# A Small Helical Binder on a Pentapeptide Repeat Protein

## The surface under the binder

The target is a pentapeptide repeat-containing protein from Paenibacillus, a family named for its runs of five-residue repeats. The surface covered here lies outside those repeats: a short helix and the loop after it, offering proline, alanine and isoleucine among polar side chains. The binder is a 64-residue minibinder. Every structure and every change in binding below is a model's prediction, not a laboratory observation.

Target sequence: MNSGYGNSGDGNSGNRNSGDGNSGDGNSGHFNSANYSAGAFCSEEPPFLLFNKPSPISREDFENSNGYWICRRLRLVDNEGKSIEYKAAWATLWESLSNPEKIAVQAIPNFDADVFEVITGIRV

Starting binder, the first parent sequence: VEELFAELERLLREVERRHDREEARGFRAIYRAMARADRAGADVYSPEILRRFISYLRDDLASA

In the starting model, the binder's helix 2 places F27, I30 and M34 along the target's helix, from N99 and P100 to A107. Its helix 3 adds I49, F53 and Y56, which meet N99, I103 and Q106. Between the helices, loop residues V44 and Y45 reach the target's P56, A107 and P109.

## Helices 2 and 3 on the target helix

The first mutant carries two substitutions in helix 2, G to R at position 26 and M to S at position 34. G26 only grazes the target's P100, while M34 rests against A107. The mutant ranks worse, and the parent sequence stands. The model gives no reliable placement for either new side chain. Serine is smaller and more polar than methionine, so weaker packing near A107 is a plausible cause, but the arginine could equally be at fault.

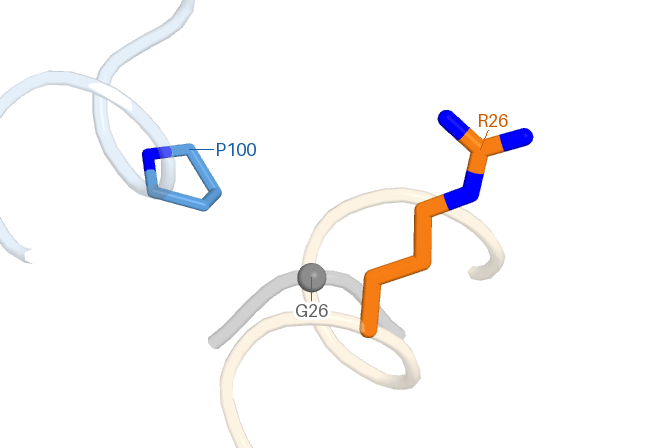
G26R beside the target's P100, with the old side chain gray, the new one orange and the target blue; the mutant is laid onto the parent's pose. In every panel, a dashed line is a polar contact in that particular model; the text follows the consensus of the predictions, so the two can differ.

The next mutant pairs E to D at position 23 with G to L at position 26. In the parent sequence, both residues merely skim P100. This mutant ranks better, and both substitutions are carried forward. D23 now packs against P100, and L26 covers N66 and P100. Leucine offers a greasy side chain where glycine has none, which probably helps, though the pair doesn't reveal each residue's share.

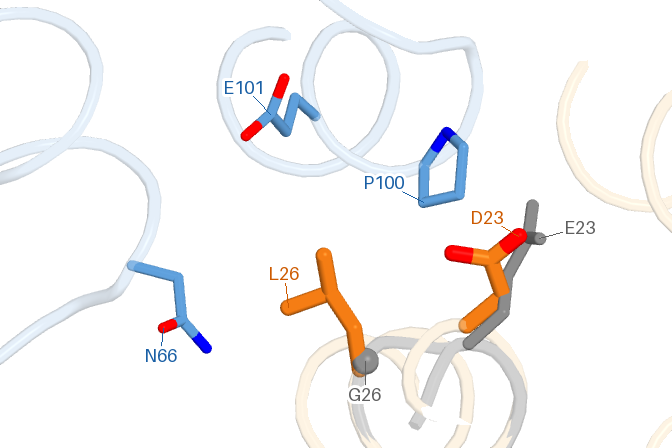
G26L and E23D near the target's N66, P100 and E101, with the old binder laid onto the new pose.

Helix 3 changes next: R to D at position 52 and Y to R at position 56. R52 hydrogen-bonds to the target's Q106, and Y56 packs on N99 and I103. Computed binding goes down sharply, so neither substitution is kept. No trustworthy pose shows where the new side chains go. The pair reverses one charge and replaces an aromatic ring with a charged chain, and either could be costly.

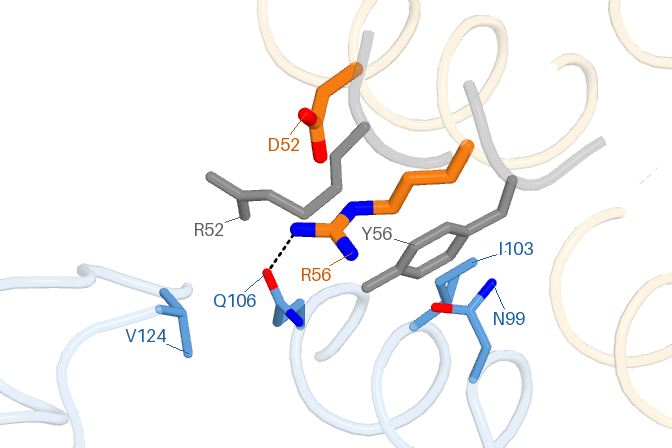
Y56R and R52D near the target's N99, I103, Q106 and V124.

The next mutant has a single substitution, L to K at position 26, where leucine packs on N66 and P100. The target's acidic E101 is close by. The mutant ranks worse, and L26 stays. K26 finds no lasting contact, and D23 loses its hold on P100. The likely reason is that a charged lysine is a poor replacement for leucine's greasy packing, whatever E101 might seem to offer.

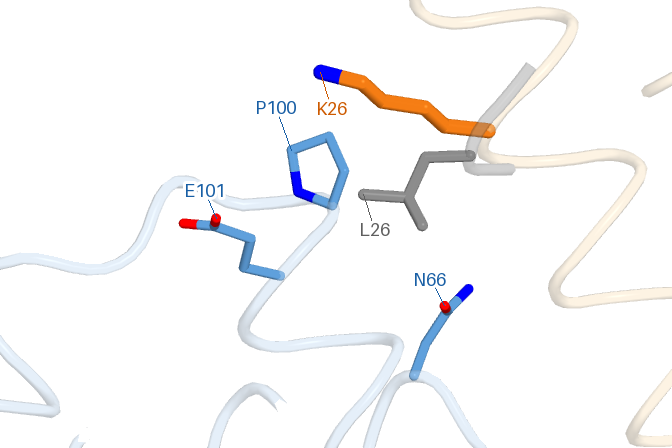
L26K near the target's N66, P100 and E101.

Two neighbors then change together, L to M at position 26 and F to V at position 27. L26 touches N66 and P100, and F27 also leans on P100. The calculation strongly disfavors the mutant, and the parent sequence is unchanged. The new contacts can't be read with confidence. Valine is smaller than phenylalanine and has no ring, so lost packing is a reasonable guess, but methionine's part remains unknown.

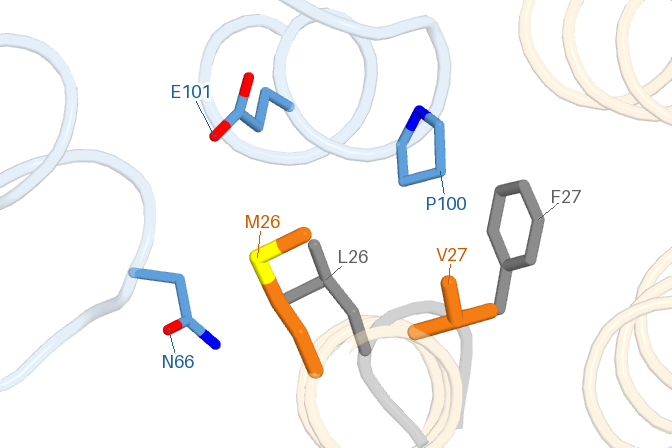
L26M and F27V near the target's N66, P100 and E101.

## The connecting loop and the start of the chain

This mutant combines I to L at position 30 with Y to M at position 45. I30 packs on the target's I103 and A104. Y45 packs on A107 and P109, and its side chain hydrogen-bonds to the backbone of A107. Predicted affinity decreases greatly, and both old residues remain. The model settles on no dependable pose. Methionine lacks tyrosine's ring and hydroxyl, which may matter here, but the leucine isn't cleared.

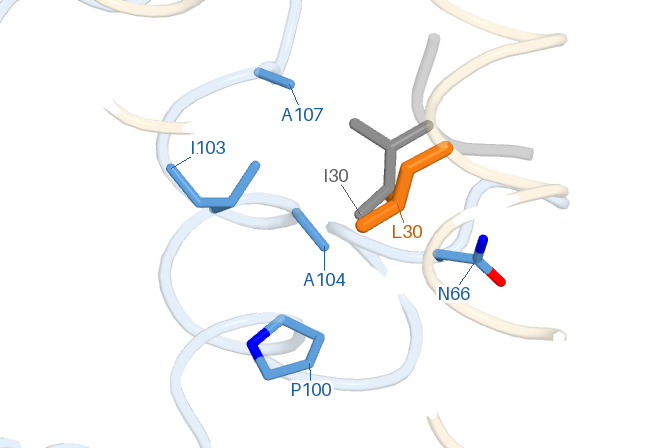
I30L near the target's N66, P100, I103, A104 and A107.

V to L at position 44 is tested alone. V44 packs on P56 and P109, and its backbone hydrogen-bonds with that of N110. The mutant ranks about level with the parent sequence, which is retained. L44 keeps only P56. Elsewhere, F27 gains N99 and I103, and I49 gains I103, while A37 loses P109, A40 loses P56 and Y45 loses its hydrogen bond to A107. These gains and losses may roughly cancel.

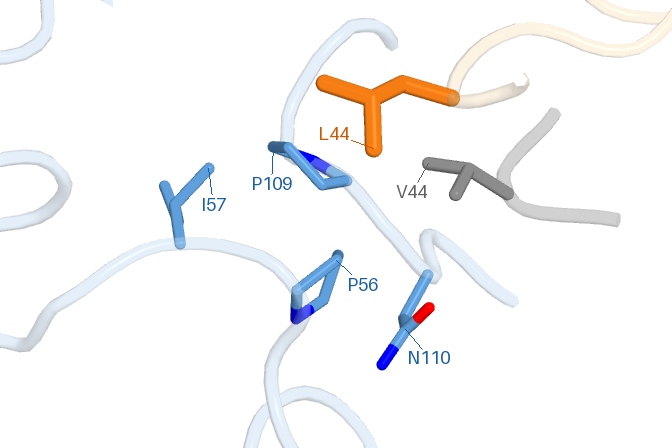
V44L near the target's P56, I57, P109 and N110.

At the start of the chain, V to M at position 1 swaps one greasy residue for another. V1 has no steady contact with the target. The calculation sees essentially no difference, and V1 is kept. M1 makes no steady contact either, though A40 loses its touch on P56. A residue this detached from the interface probably has little direct influence.

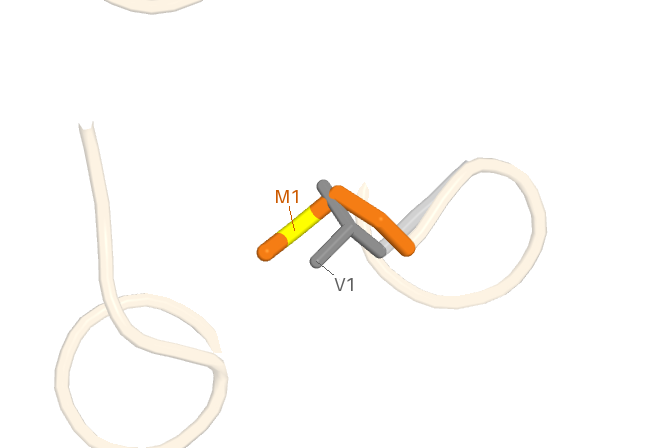
V1M, with no target residue close enough to be drawn.

## Helix 2 and its partners

The next mutant joins L to V at position 26 with F to Q at position 53. L26 packs on N66 and P100, and F53 in helix 3 packs on I103. It ranks far worse and is set aside. Neither new side chain has a credible placement. Valine is shorter than leucine, and glutamine replaces a greasy ring with a polar chain. Either loss could contribute.

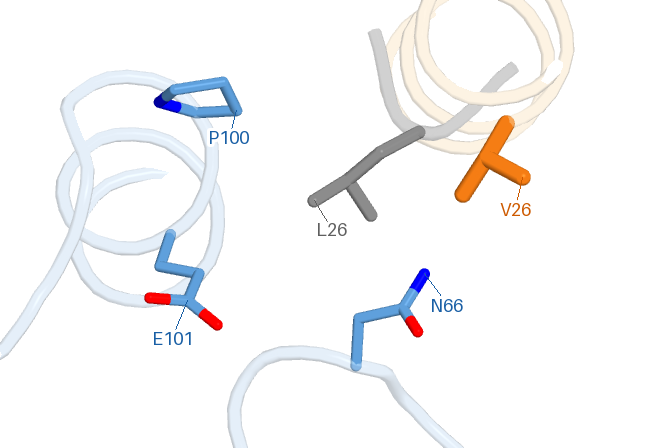
L26V near the target's N66, P100 and E101, with the mutant laid onto the parent's pose.

M to A at position 34 is then paired with V to I at position 44. M34 packs on A107; V44 touches P56 and P109 and shares a backbone hydrogen bond with N110. Computed binding falls a long way, leaving the parent sequence as it was. With the pose uncertain, the contacts explain little. Alanine's smaller side chain may give up packing on A107, but isoleucine's effect can't be separated.

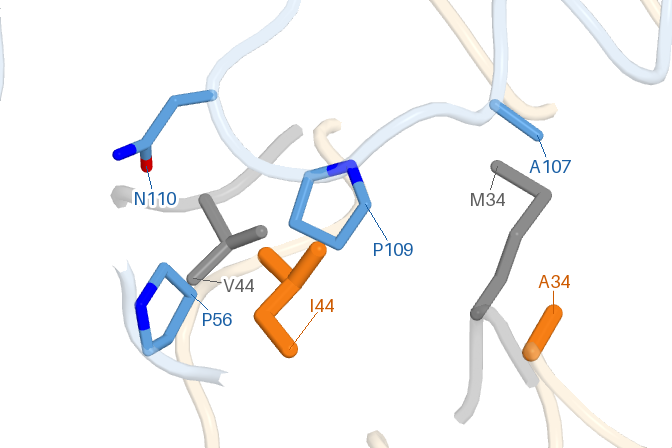
V44I and M34A near the target's P56, A107, P109 and N110.

I to A at position 30 comes alone. I30 packs on I103 and A104 of the target. This mutant ranks better, and A30 joins the parent sequence. A30 still meets I103. F27 gains N99 and I103, and Y56 gains K102, while A40 gives up P56 and I49 gives up Q106. Perhaps the smaller side chain lets the neighboring aromatic residues settle more closely on the target.

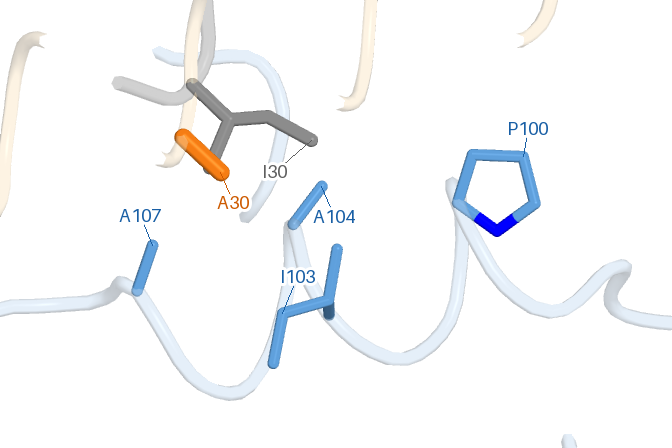
I30A near the target's P100, I103, A104 and A107.

Position 26 now receives the opposite charge to lysine's, with L to E. In the parent sequence, L26 packs on N66 and P100. Predicted affinity decreases, and leucine is retained. E26 keeps P100 but loses N66, and it sits close to the target's E101. Two negative charges near each other probably repel, and glutamate also lacks leucine's greasy surface.

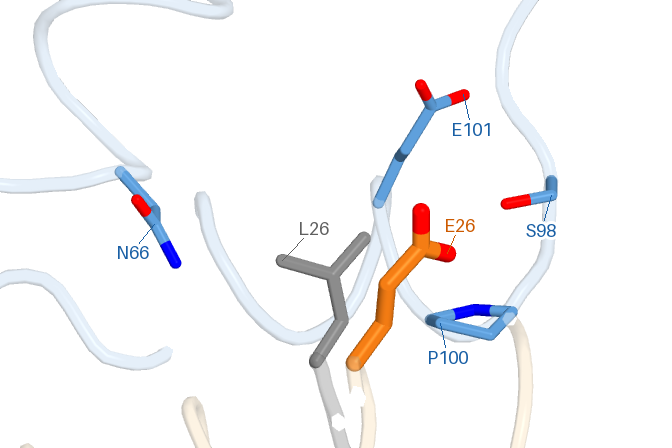
L26E near the target's N66, S98, P100 and E101.

L to V at position 26 returns, this time alone and in the A30 background. The same contacts with N66 and P100 are at stake. The calculation disfavors it heavily, and L26 remains. No firm pose emerges to show why. Valine's shorter side chain may reach the target less well. The result also suggests that this substitution could account for much of the earlier drop seen alongside F53Q.

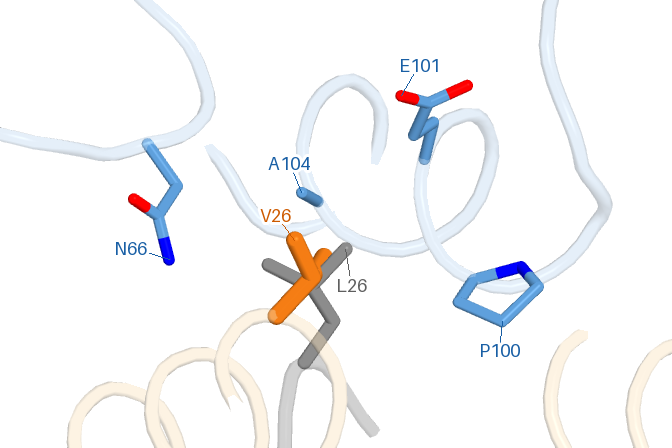
L26V near the target's N66, P100, E101 and A104.

Next, L to F at position 26 is combined with I to N at position 49. L26 packs on N66 and P100, while I49 now packs on the target's F111. The mutant ranks far worse, and neither substitution survives. Its contacts can't be resolved. Asparagine is polar where isoleucine is greasy, a likely poor match for F111, but phenylalanine's bulk at position 26 may also be to blame.

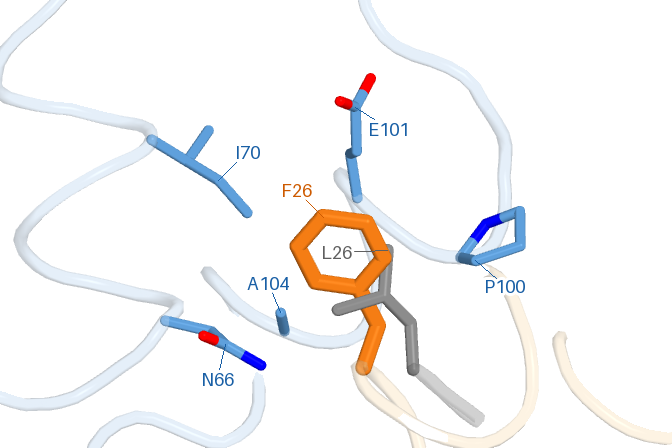
L26F near the target's N66, I70, P100, E101 and A104.

## The loop and helix 2 together

Y to W at position 45 exchanges one aromatic residue for a larger one. Y45 packs on A107 and P109, and its side chain hydrogen-bonds to A107's backbone. Computed binding drops steeply, and tyrosine stays. W45 holds no steady contact. V44 loses P109 and I49 loses F111, though A42 gains P56. Tryptophan's size may prevent it from fitting. The missing hydrogen bond alone is a weaker explanation, since V44L also lost it without a clear penalty.

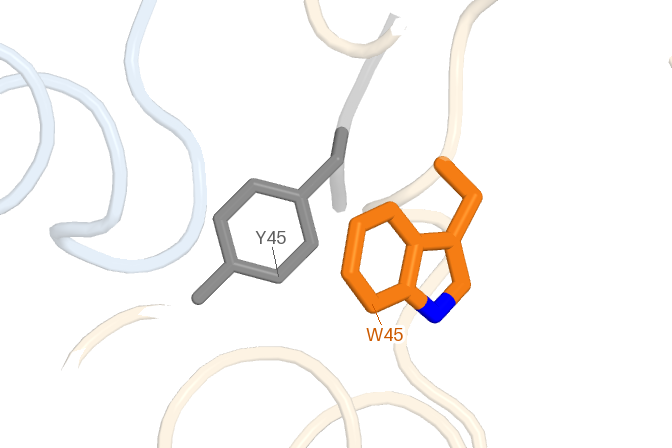
Y45W, with the old binder laid onto the new pose and no target residue close enough to be drawn.

The following mutant puts methionine at two positions, L to M at 26 and Y to M at 45. The old contacts are N66 and P100 for L26, and A107 and P109 for Y45. It ranks far worse, so both originals remain. M26 still packs, on P100 and E101, but M45 has no lasting contact. I49 also loses F111, while A42 gains P56. Losing the tyrosine's packing looks the likelier cause, though the pair doesn't prove it.

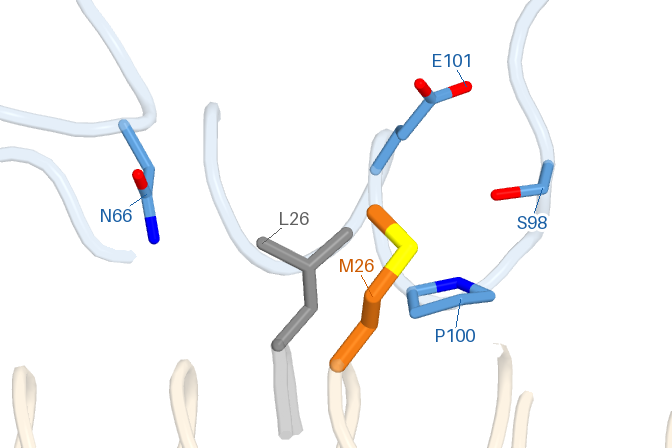
L26M near the target's N66, S98, P100 and E101.

F to Y at position 27 now joins V to A at position 44. F27 packs on N99, P100 and I103; V44 packs on P56 and P109 and keeps its backbone hydrogen bond with N110. Predicted affinity increases, and both substitutions enter the parent sequence. Y27 holds all three of F27's contacts. A44 gives up both prolines but keeps the backbone bond. L26 adds E101, and D60 gains a hydrogen bond to N99. Keeping an aromatic ring at position 27 fits the result, but the contacts don't show which substitution helps.

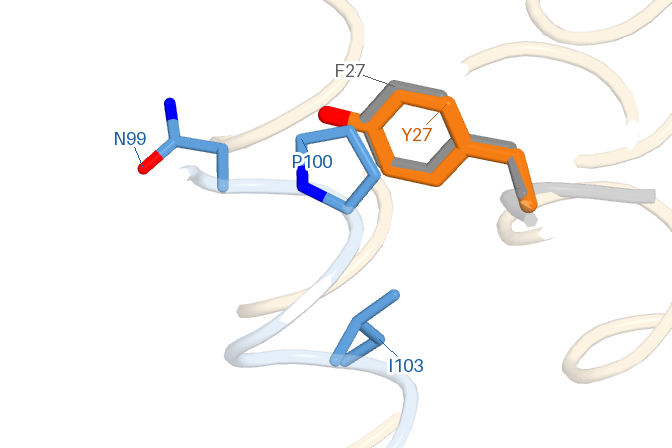
F27Y near the target's N99, P100 and I103.

Finally, A to V at position 30 restores some bulk. A30 lightly brushes I103 and A107. The mutant is predicted to bind about as well as its parent, so A30 is kept. V30 packs on A104, yet that added contact brings no clear computed benefit. A modest increase in size seems tolerated here.

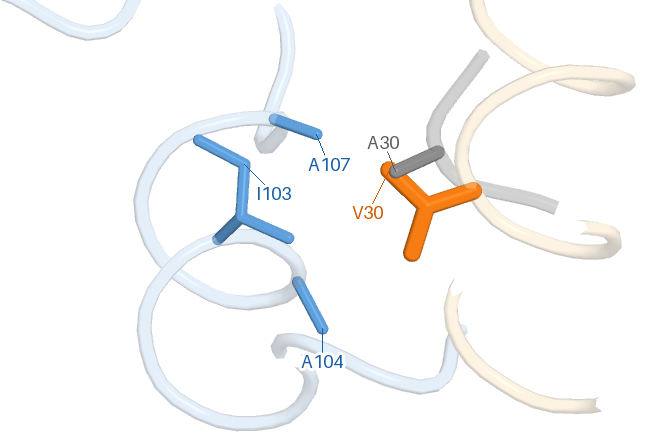
A30V near the target's I103, A104 and A107.

## The resulting interface

The overall best design is the parent sequence with D23, L26, Y27, A30 and A44. It ranks far better than the starting binder, and its modelled interface is confident.

Best design: VEELFAELERLLREVERRHDREDARLYRAAYRAMARADRAGADAYSPEILRRFISYLRDDLASA

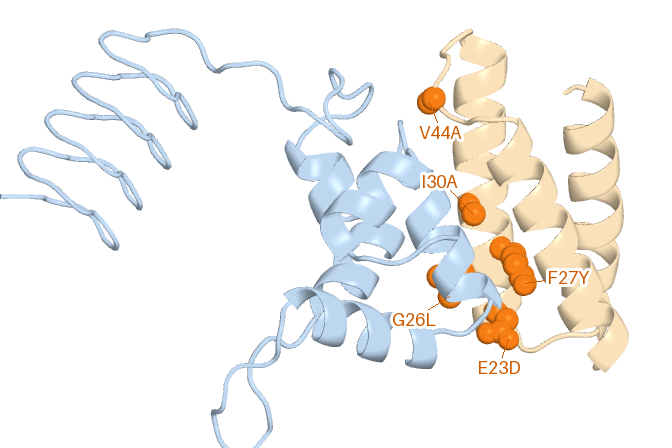
The whole final complex, with the target pale blue, the binder pale orange and the side chains that differ from the start shown as orange spheres.

## What this target wants from a binder

The predictions favor a greasy, well-sized side chain at position 26, beside N66 and P100. Leucine is the best supported: lysine, glutamate and valine each rank lower when tested alone, while methionine and phenylalanine appear only in failing pairs. Position 27 seems to want an aromatic ring against N99, P100 and I103. Phenylalanine and tyrosine both provide one, although tyrosine's benefit is tied to V44A. D23 likewise arrives with L26, so its own value is unsettled.

Position 30 favors alanine over isoleucine and accepts valine about equally. Position 44 is fairly tolerant: leucine changes little, and alanine belongs to an improved pair. At position 45, tyrosine is the one to keep for A107 and P109. Tryptophan fails alone, and methionine fails in both of its pairs.

M34, I49, R52, F53 and Y56 are best left in place as a cautious default. They supply greasy, aromatic or hydrogen-bonding contacts along the target's helix and loop, but their replacements were tried only in losing pairs, so no single residue is proven essential. The predictions advise against charge at position 26 and a bulkier ring at position 45. Changes far from the interface, as at position 1, promise little.